# Substitutions in a nanobody against the toxin HicA

Target, toxin HicA from the Microgenomates group (possibly a single domain): MTRLPSLKPRQILKILKKKGFKEVKQVGSHMHLYHPISRLRTSVPMHNKDLKRKTLASILRQANLRVEELRR

Starting nanobody (VHH), numbered sequentially rather than by an antibody scheme: QVQLVESGGGLVQAGGSLRLSCAASGFTSGIVGAYWYRQAPGKEREWVAAISWDNGVTRYADSVKGRFTISRDNAKNTVYLQMNSLKPEDTAVYYCNVDRFTENGDPADYWGQGTQVTVSA

Predicted structure:
Amino acid sequence: MTRLPSLKPRQILKILKKKGFKEVKQVGSHMHLYHPISRLRTSVPMHNKDLKRKTLASILRQANLRVEELRR
Amino acid sequence: QVQLVESGGGLVQAGGSLRLSCAASGFTSGIVGAYWYRQAPGKEREWVAAISWDNGVTRYADSVKGRFTISRDNAKNTVYLQMNSLKPEDTAVYYCNVDRFTENGDPADYWGQGTQVTVSA
């Protein structure tokens, strides 16, 4: 059983922005984001395919988001 | 060149109020957040308050909620900390901290030199 849903980069970007993250800069294929209140940083690869499980987990860890928050 | 200068500190009796200011110069754009920290003698520097520059959303440490208010004036590039109902445990050097991203997206943060706040019993 996996707790991680299958999400595309656009979907996790939308969630991150709703949680207060701001897009700062795209470096190569990655969009970098920053949350000015918590001062957390994360980056999202910008492609049209589902994010790999490890990549999504890393984004969530860096953003201090729980899996439950992906459905809000 | 970016410089941050705090002012407004001093000696005040418990229950009193102070207003700290942090004037930023050399900034033209790119501020994303501003913060106040404090450090009491022999203790680690601790976060006090944060404000998001564009939308004004704020957050406070539990120890200061309801007593301290962070604000900013975008036109003057100035950050404020209104401190009410001061307690002796608020005694510390207060530091202003500002986050910026350059036009190219490069991160930078800046610290002021600090201003002393002393609250007597």

The site on HicA combined the strand residues Lys22, Val24, Lys25, Tyr34, Arg39 and Arg41 with the loop residues Pro36 and Ile37, mixing positive charges with nonpolar patches. The nanobody's CDR1 lay against target Tyr34, Pro36 and Arg39, its CDR2 met Lys22 and Ile37, and its CDR3 spanned Val24, Lys25, Tyr34, Arg39 and Arg41.

Every structure and binding effect described here was predicted by computer, not measured. Each variant was built on the running best and compared with it.

## N55D/P107E

Binder Asn55, in CDR2, grazed target Lys22, while Pro107, in CDR3, rested on target Arg41. Carrying N55D/P107E, the binder was predicted to bind better than the starting design and became the running best. Asp55 formed a salt bridge with Lys22, and Glu107 with Arg41. Matching acids to these basic residues probably helped, though their separate contributions were unresolved.

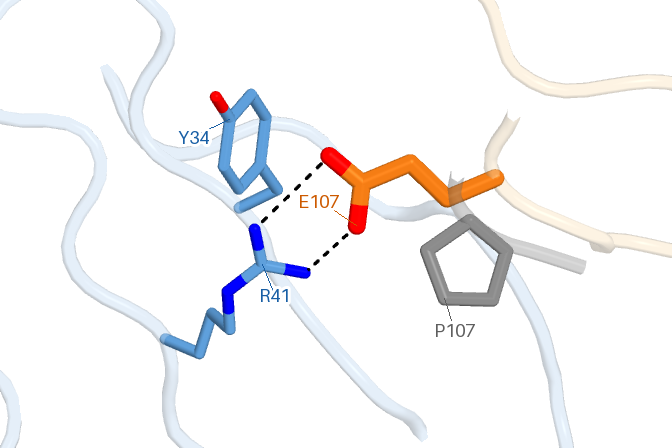
P107E with target Tyr34 and Arg41; close-ups show the old side chain in gray, the new in orange and target residues in blue. Dashes in these pictures mark polar contacts in a single prediction; some don't hold up in repeat predictions, and the text doesn't count them.

## V57L/G105E

Binder Val57, in CDR2, leaned on target Ile37, and Gly105, in CDR3, brushed target Val24 and Lys25. In simulations, V57L/G105E bound far less favorably than the running best. No reliable pose emerged. Crowding by leucine or loss of glycine's backbone freedom could have been responsible.

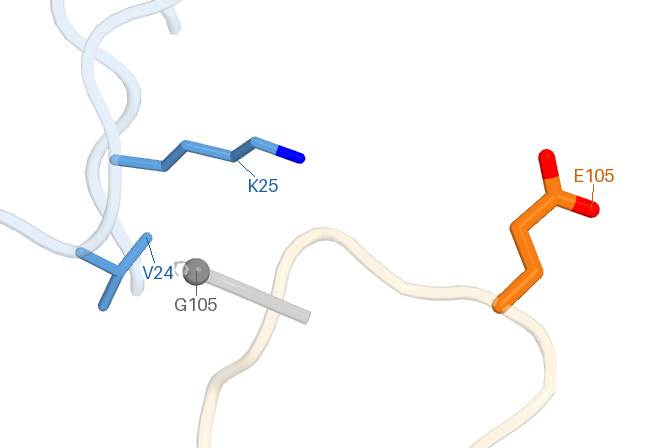
G105E, overlaid on the earlier design's pose, with target Val24 and Lys25.

## F101M

Binder Phe101, in CDR3, covered target Val24 and Tyr34. The predicted interface for F101M was much worse than that of the running best, and the binder could not be placed with confidence. Methionine is hydrophobic but flexible, so this patch may have required a flat, rigid ring.

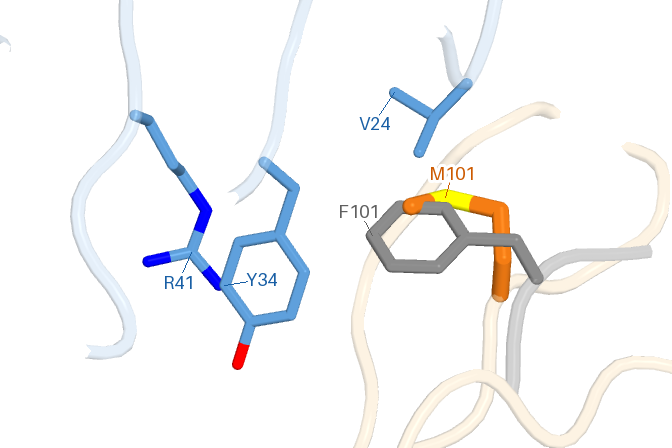
F101M with target Val24, Tyr34 and Arg41.

## F101Y/N104E

Besides Phe101 on target Val24 and Tyr34, this variant changed CDR3 Asn104, which skimmed target Lys25. F101Y/N104E showed poorer predicted binding. Tyr101 kept the same packing partners, and Glu104 stayed marginal, forming no salt bridge. The contacts did not explain the decline.

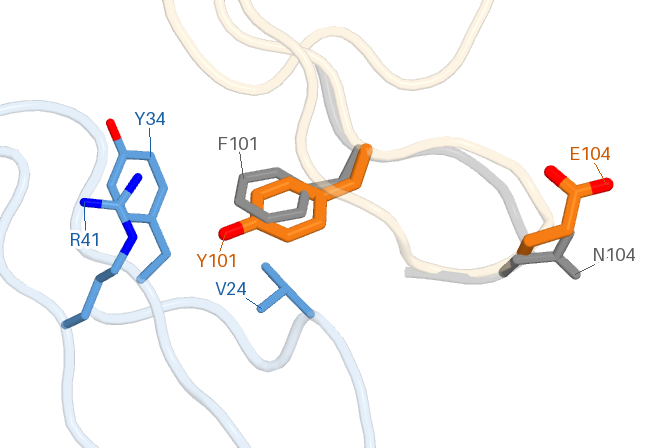
F101Y/N104E with target Val24, Tyr34 and Arg41.

## R59K

Binder Arg59, in CDR2, lay against target Ile37. The computed binding call for R59K was a gain, making it the running best. Lys59 also packed against Ile37. Both side chains have nonpolar stems suited to isoleucine, and the contacts did not reveal why lysine was preferred.

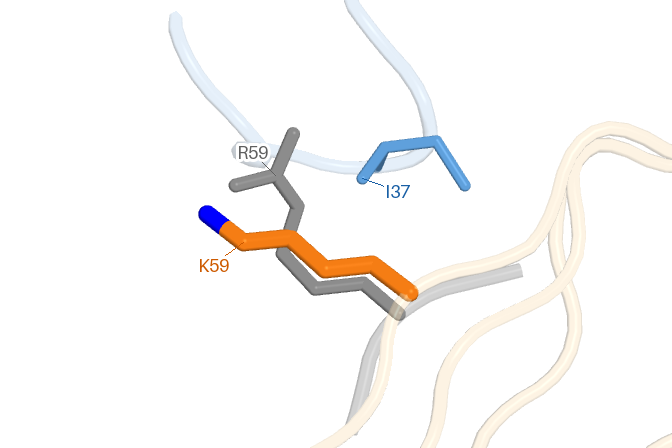
R59K with target Ile37.

## Y35M

Binder Tyr35, in CDR1, hydrogen-bonded to the backbone of target Pro36 and packed against Pro36 and Arg39. Y35M left the nanobody a weaker binder in the prediction. Met35 retained only the Arg39 packing. Binder Asp99 gained packing on Arg39, but binder Tyr37 lost its hydrogen bond to that arginine, and binder Asp106 its salt bridge to target Lys25. Tyrosine's ring and hydroxyl probably anchored this region together.

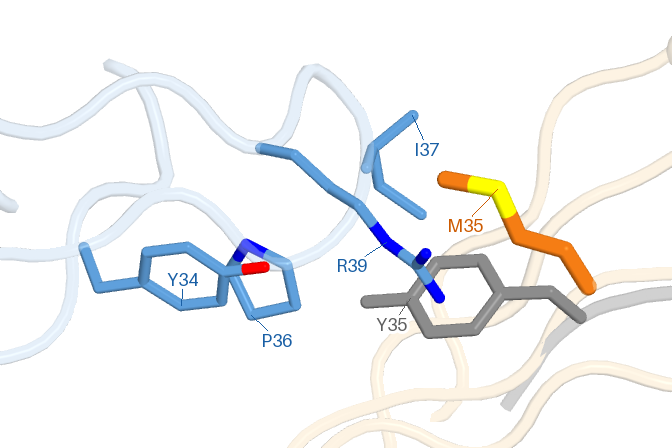
Y35M with target Tyr34, Pro36, Ile37 and Arg39.

## I51N/V57P

Binder Ile51 and Val57, both in CDR2, touched target Ile37 only lightly in the running best. Carrying I51N/V57P, the binder was severely impaired in predicted binding and had no dependable pose. Asparagine may have disturbed the packing that supports CDR2, or proline may have distorted its backbone.

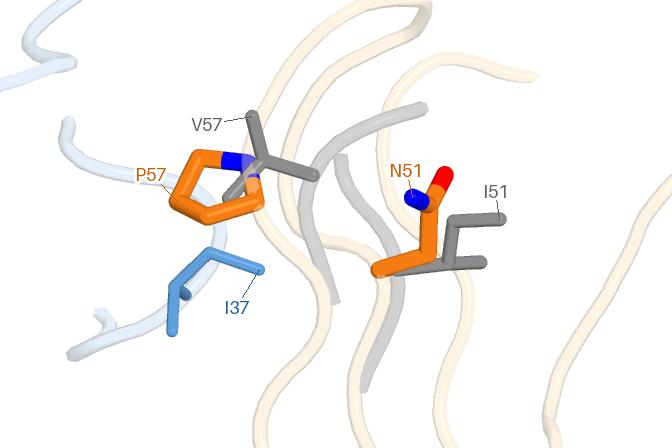
I51N/V57P, overlaid on the earlier design's pose, with target Ile37.

## S52I/N104Y

Binder Ser52, in CDR2, nestled against target Pro36 and Ile37, while Asn104 grazed target Lys25. In simulations, S52I/N104Y bound much less favorably, without a convincing pose. Both substitutions added bulk, and isoleucine may have overfilled the space beside the target loop.

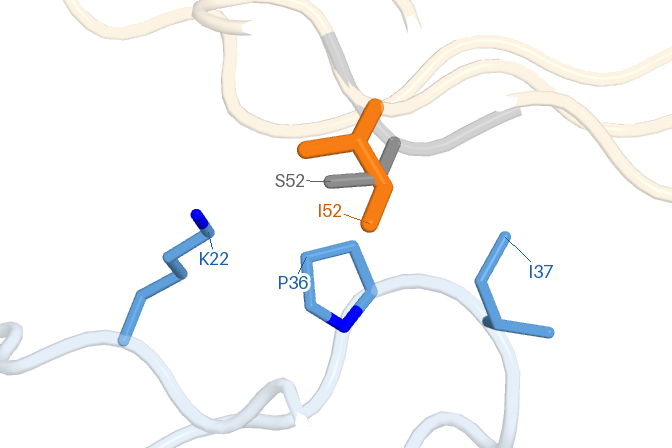
S52I with target Lys22, Pro36 and Ile37.

## D99S/E107D

In CDR3, Asp99 hydrogen-bonded to and packed on target Tyr34 and formed a salt bridge with target Arg39; Glu107 paired with target Arg41. The predicted interface for D99S/E107D was better, and it became the running best.

Ser99 kept the Tyr34 contacts and hydrogen-bonded to Arg39, while Asp107 switched to packing and a salt bridge with target Lys25. Binder Val32, in CDR1, gained packing on target Lys22, Val24 and Pro36, although binder Ser52 lost target Ile37 and binder Asp106 its bridge to Lys25. The shorter side chains may together have let the binder settle closer.

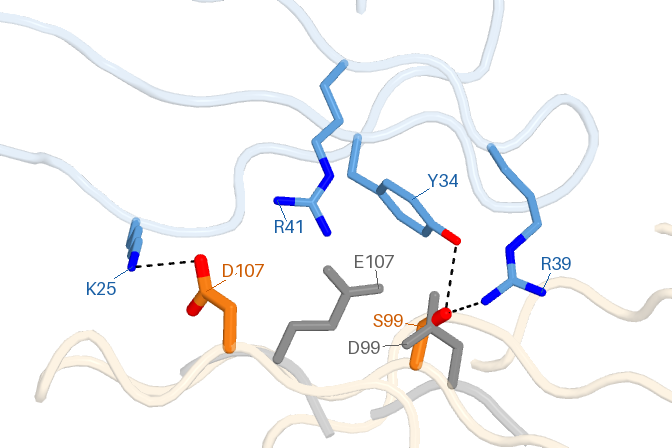
D99S/E107D with target Lys25, Tyr34, Arg39 and Arg41.

## S99Y/F101Y

Binder Ser99 hydrogen-bonded to target Tyr34 and Arg39, and Phe101 now contacted target Arg41 as well as Val24 and Tyr34. S99Y/F101Y showed poorer predicted binding. Tyr99 packed on Tyr34 and Arg41 without serine's hydrogen bonds, and Tyr101 only brushed Val24, suggesting that the rings competed for space. New bonds from the binder's Gly105 backbone to target Lys25 and from its Asp109 to Arg41 did not compensate.

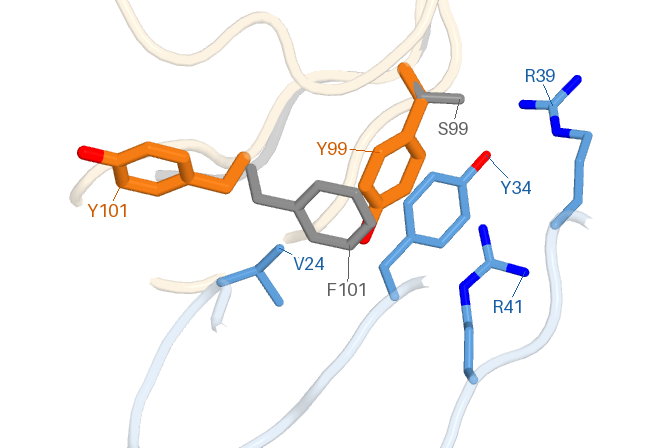
S99Y/F101Y with target Val24, Tyr34, Arg39 and Arg41.

## S99A/F101A

This variant removed the Ser99 hydroxyl, bonded to target Tyr34 and Arg39, and the Phe101 ring, packed on target Val24, Tyr34 and Arg41. The computed binding call for S99A/F101A was a large loss. Ala99 merely packed on Tyr34, Ala101 reached only Val24, and binder Val32 lost its recently gained contacts. Methyl groups apparently could not supply the missing bonds and surface.

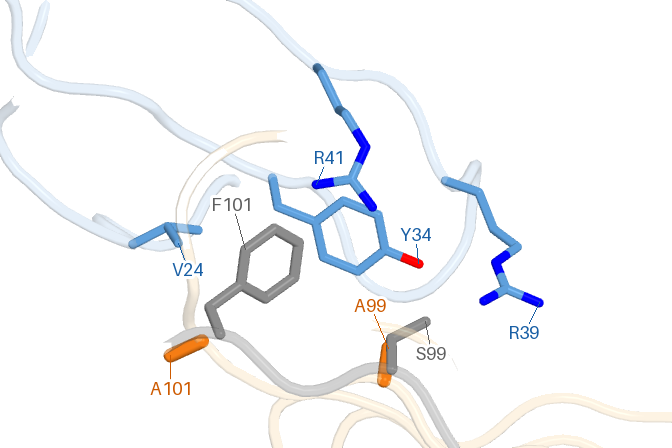
S99A/F101A with target Val24, Tyr34, Arg39 and Arg41.

## D107S

Binder Asp107 packed against target Lys25 and paired with its charge. D107S left the nanobody a far weaker predicted binder. Ser107 only skimmed target Arg41, and binder Val32 lost target Lys22, Val24 and Pro36. This lone substitution suggested that the salt bridge helped seat the wider interface.

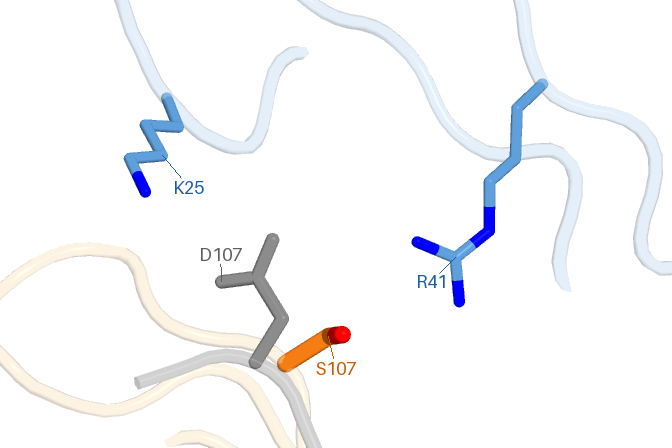
D107S with target Lys25 and Arg41.

## V57N

Binder Val57 rested on target Ile37 in the running best. Carrying V57N, the binder was about unchanged in predicted binding, and the substitution was not kept. Asn57 made only glancing contact with Ile37, so valine's packing there probably contributed little.

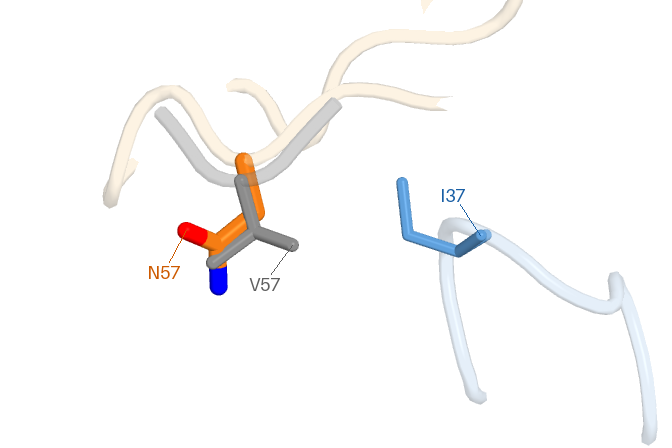
V57N with target Ile37.

## Y35H/S52W

Binder Tyr35 now hydrogen-bonded to target Tyr34 alongside its Pro36 and Arg39 contacts, and binder Ser52 lay against Pro36. In simulations, Y35H/S52W bound far less favorably and found no credible pose. Histidine may have lacked tyrosine's reach, or tryptophan may have collided with the target loop.

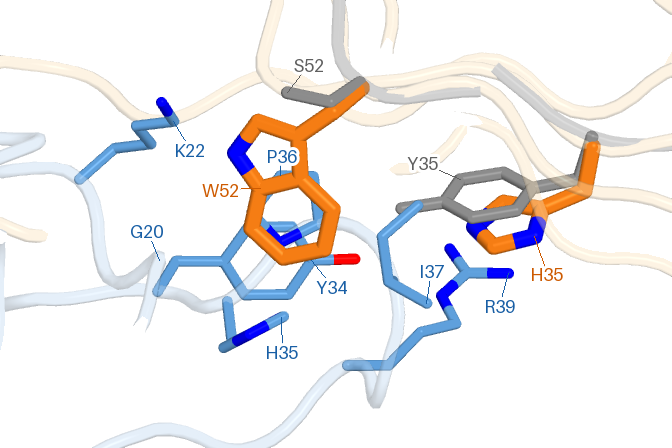
Y35H/S52W, overlaid on the earlier design's pose, with target Gly20, Lys22, Tyr34, His35, Pro36, Ile37 and Arg39.

## I51W/T102Y

Binder Ile51 grazed target Ile37, and Thr102, in CDR3, grazed target Lys25. The predicted interface for I51W/T102Y was much worse. Trp51 still only brushed Ile37, and Tyr102 brushed target Val24. The pose shifted, and binder Val32 lost target Lys22, Val24 and Pro36. The added bulk seemingly displaced the binder without providing useful packing.

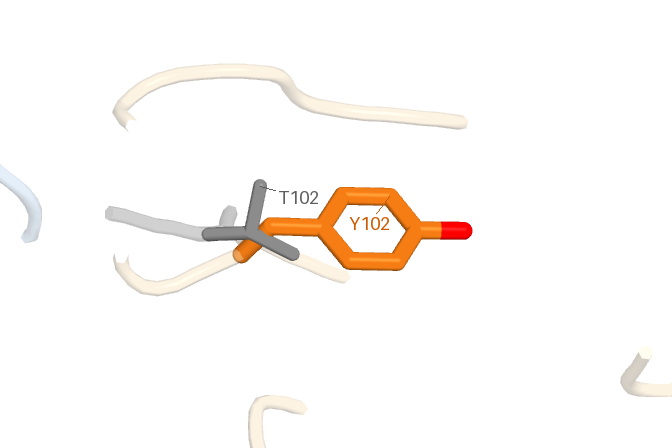
T102Y, with no target residue close enough to be drawn.

## Y35W/S99T

Binder Tyr35 and Ser99 both hydrogen-bonded to target Tyr34 and contacted target Arg39, with Tyr35 also holding Pro36. Y35W/S99T showed far poorer predicted binding, with no trustworthy pose. Tryptophan is larger than tyrosine and lacks its hydroxyl, while threonine adds a methyl group to serine. Either could have disrupted this closely fitted network.

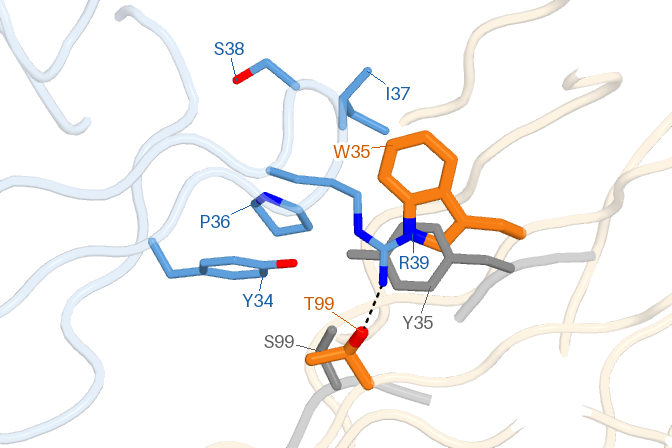
Y35W/S99T with target Tyr34, Pro36, Ile37, Ser38 and Arg39.

## S52D/D107Y

Binder Ser52 sat against target Pro36, and Asp107 was paired with target Lys25. The computed binding call for S52D/D107Y was a loss. Asp52 formed a salt bridge with target Lys22 and packed on Pro36 and Ile37. Tyr107 packed on target Tyr34 and Arg41 and hydrogen-bonded to Arg39, while binder Asp106 took over Lys25. However, binder Val32 lost Lys22, Val24 and Pro36, so the new contacts may have come at the cost of a snug fit.

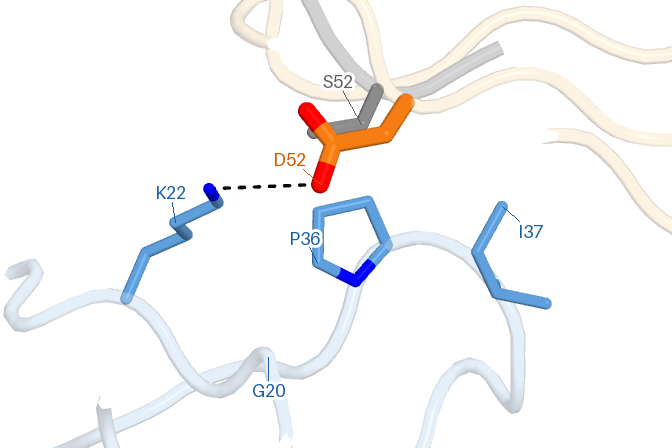
S52D with target Gly20, Lys22, Pro36 and Ile37.

## D55Q

Binder Asp55 formed a salt bridge with target Lys22. D55Q left the nanobody a much weaker predicted binder. Gln55 made no lasting target contact. Binder Ser52 regained target Ile37, but binder Asp54 lost its packing on Lys22, and binder Val32 lost target Val24 and Pro36. The negative charge probably held CDR2 in place, consistent with the earlier gain that included N55D.

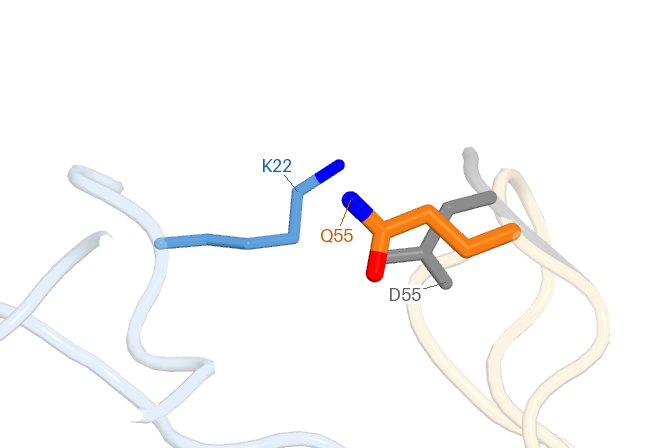
D55Q with target Lys22.

## G105D/D107P

Binder Gly105 skimmed target Lys25, with which Asp107 formed its salt bridge. Carrying G105D/D107P, the binder was impaired in predicted binding. Asp105 hardly touched Lys25, and Pro107 only grazed target Arg41. Moving the acid along the loop apparently failed to replace the pairing.

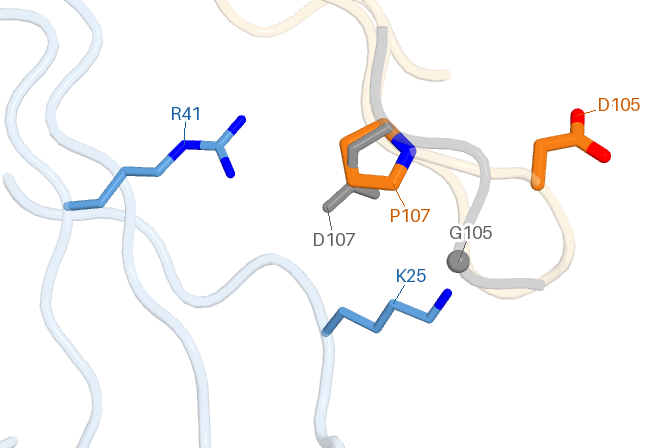
G105D/D107P with target Lys25 and Arg41.

## The final design and what HicA favored

The overall best came from the D99S/E107D variant and carried N55D/R59K/D99S/P107D relative to the start. It was predicted to bind far better than the starting nanobody, with moderate confidence in its modelled interface.

Final sequence: QVQLVESGGGLVQAGGSLRLSCAASGFTSGIVGAYWYRQAPGKEREWVAAISWDDGVTKYADSVKGRFTISRDNAKNTVYLQMNSLKPEDTAVYYCNVSRFTENGDDADYWGQGTQVTVSA

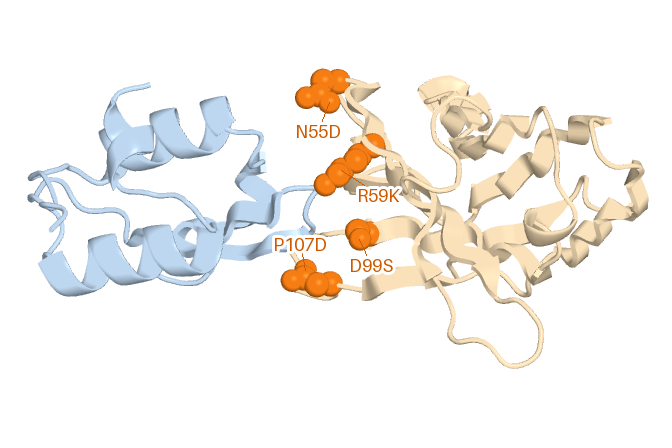
The final complex, with the target in pale blue, the binder in pale orange and side chains differing from the start as orange spheres.

The predictions favored acids placed to reach the target's lysines: binder Asp55, alongside Asp54, at Lys22, and Asp107 at Lys25. Neutralizing either Asp55 or Asp107 alone was very costly. Placement seemed to matter, since acids at binder positions 104 and 105 showed no salt bridge and appeared only in poorer variants.

At the center, the models favored binder Tyr35 bonding to target Tyr34 and the Pro36 backbone, a small hydroxyl-bearing Ser99 between target Tyr34 and Arg39, and the Phe101 ring over target Val24, Tyr34 and Arg41. Binder Tyr37, Asn97 and Asp109 also engaged Arg39, and broad packing by binder Val32 accompanied the best fit, though these positions were never varied. Beside target Ile37, lysine was preferred to arginine at binder position 59, while position 57 tolerated asparagine.

The predictions argued against replacing binder Tyr35 or Phe101, even with similar residues. Paired substitutions also suggested, less conclusively, avoiding bulk at positions 51, 52, 99 and 102, proline at 57 and loss of Gly105. Overall, they favored well-placed charges around a compact aromatic center over larger side chains.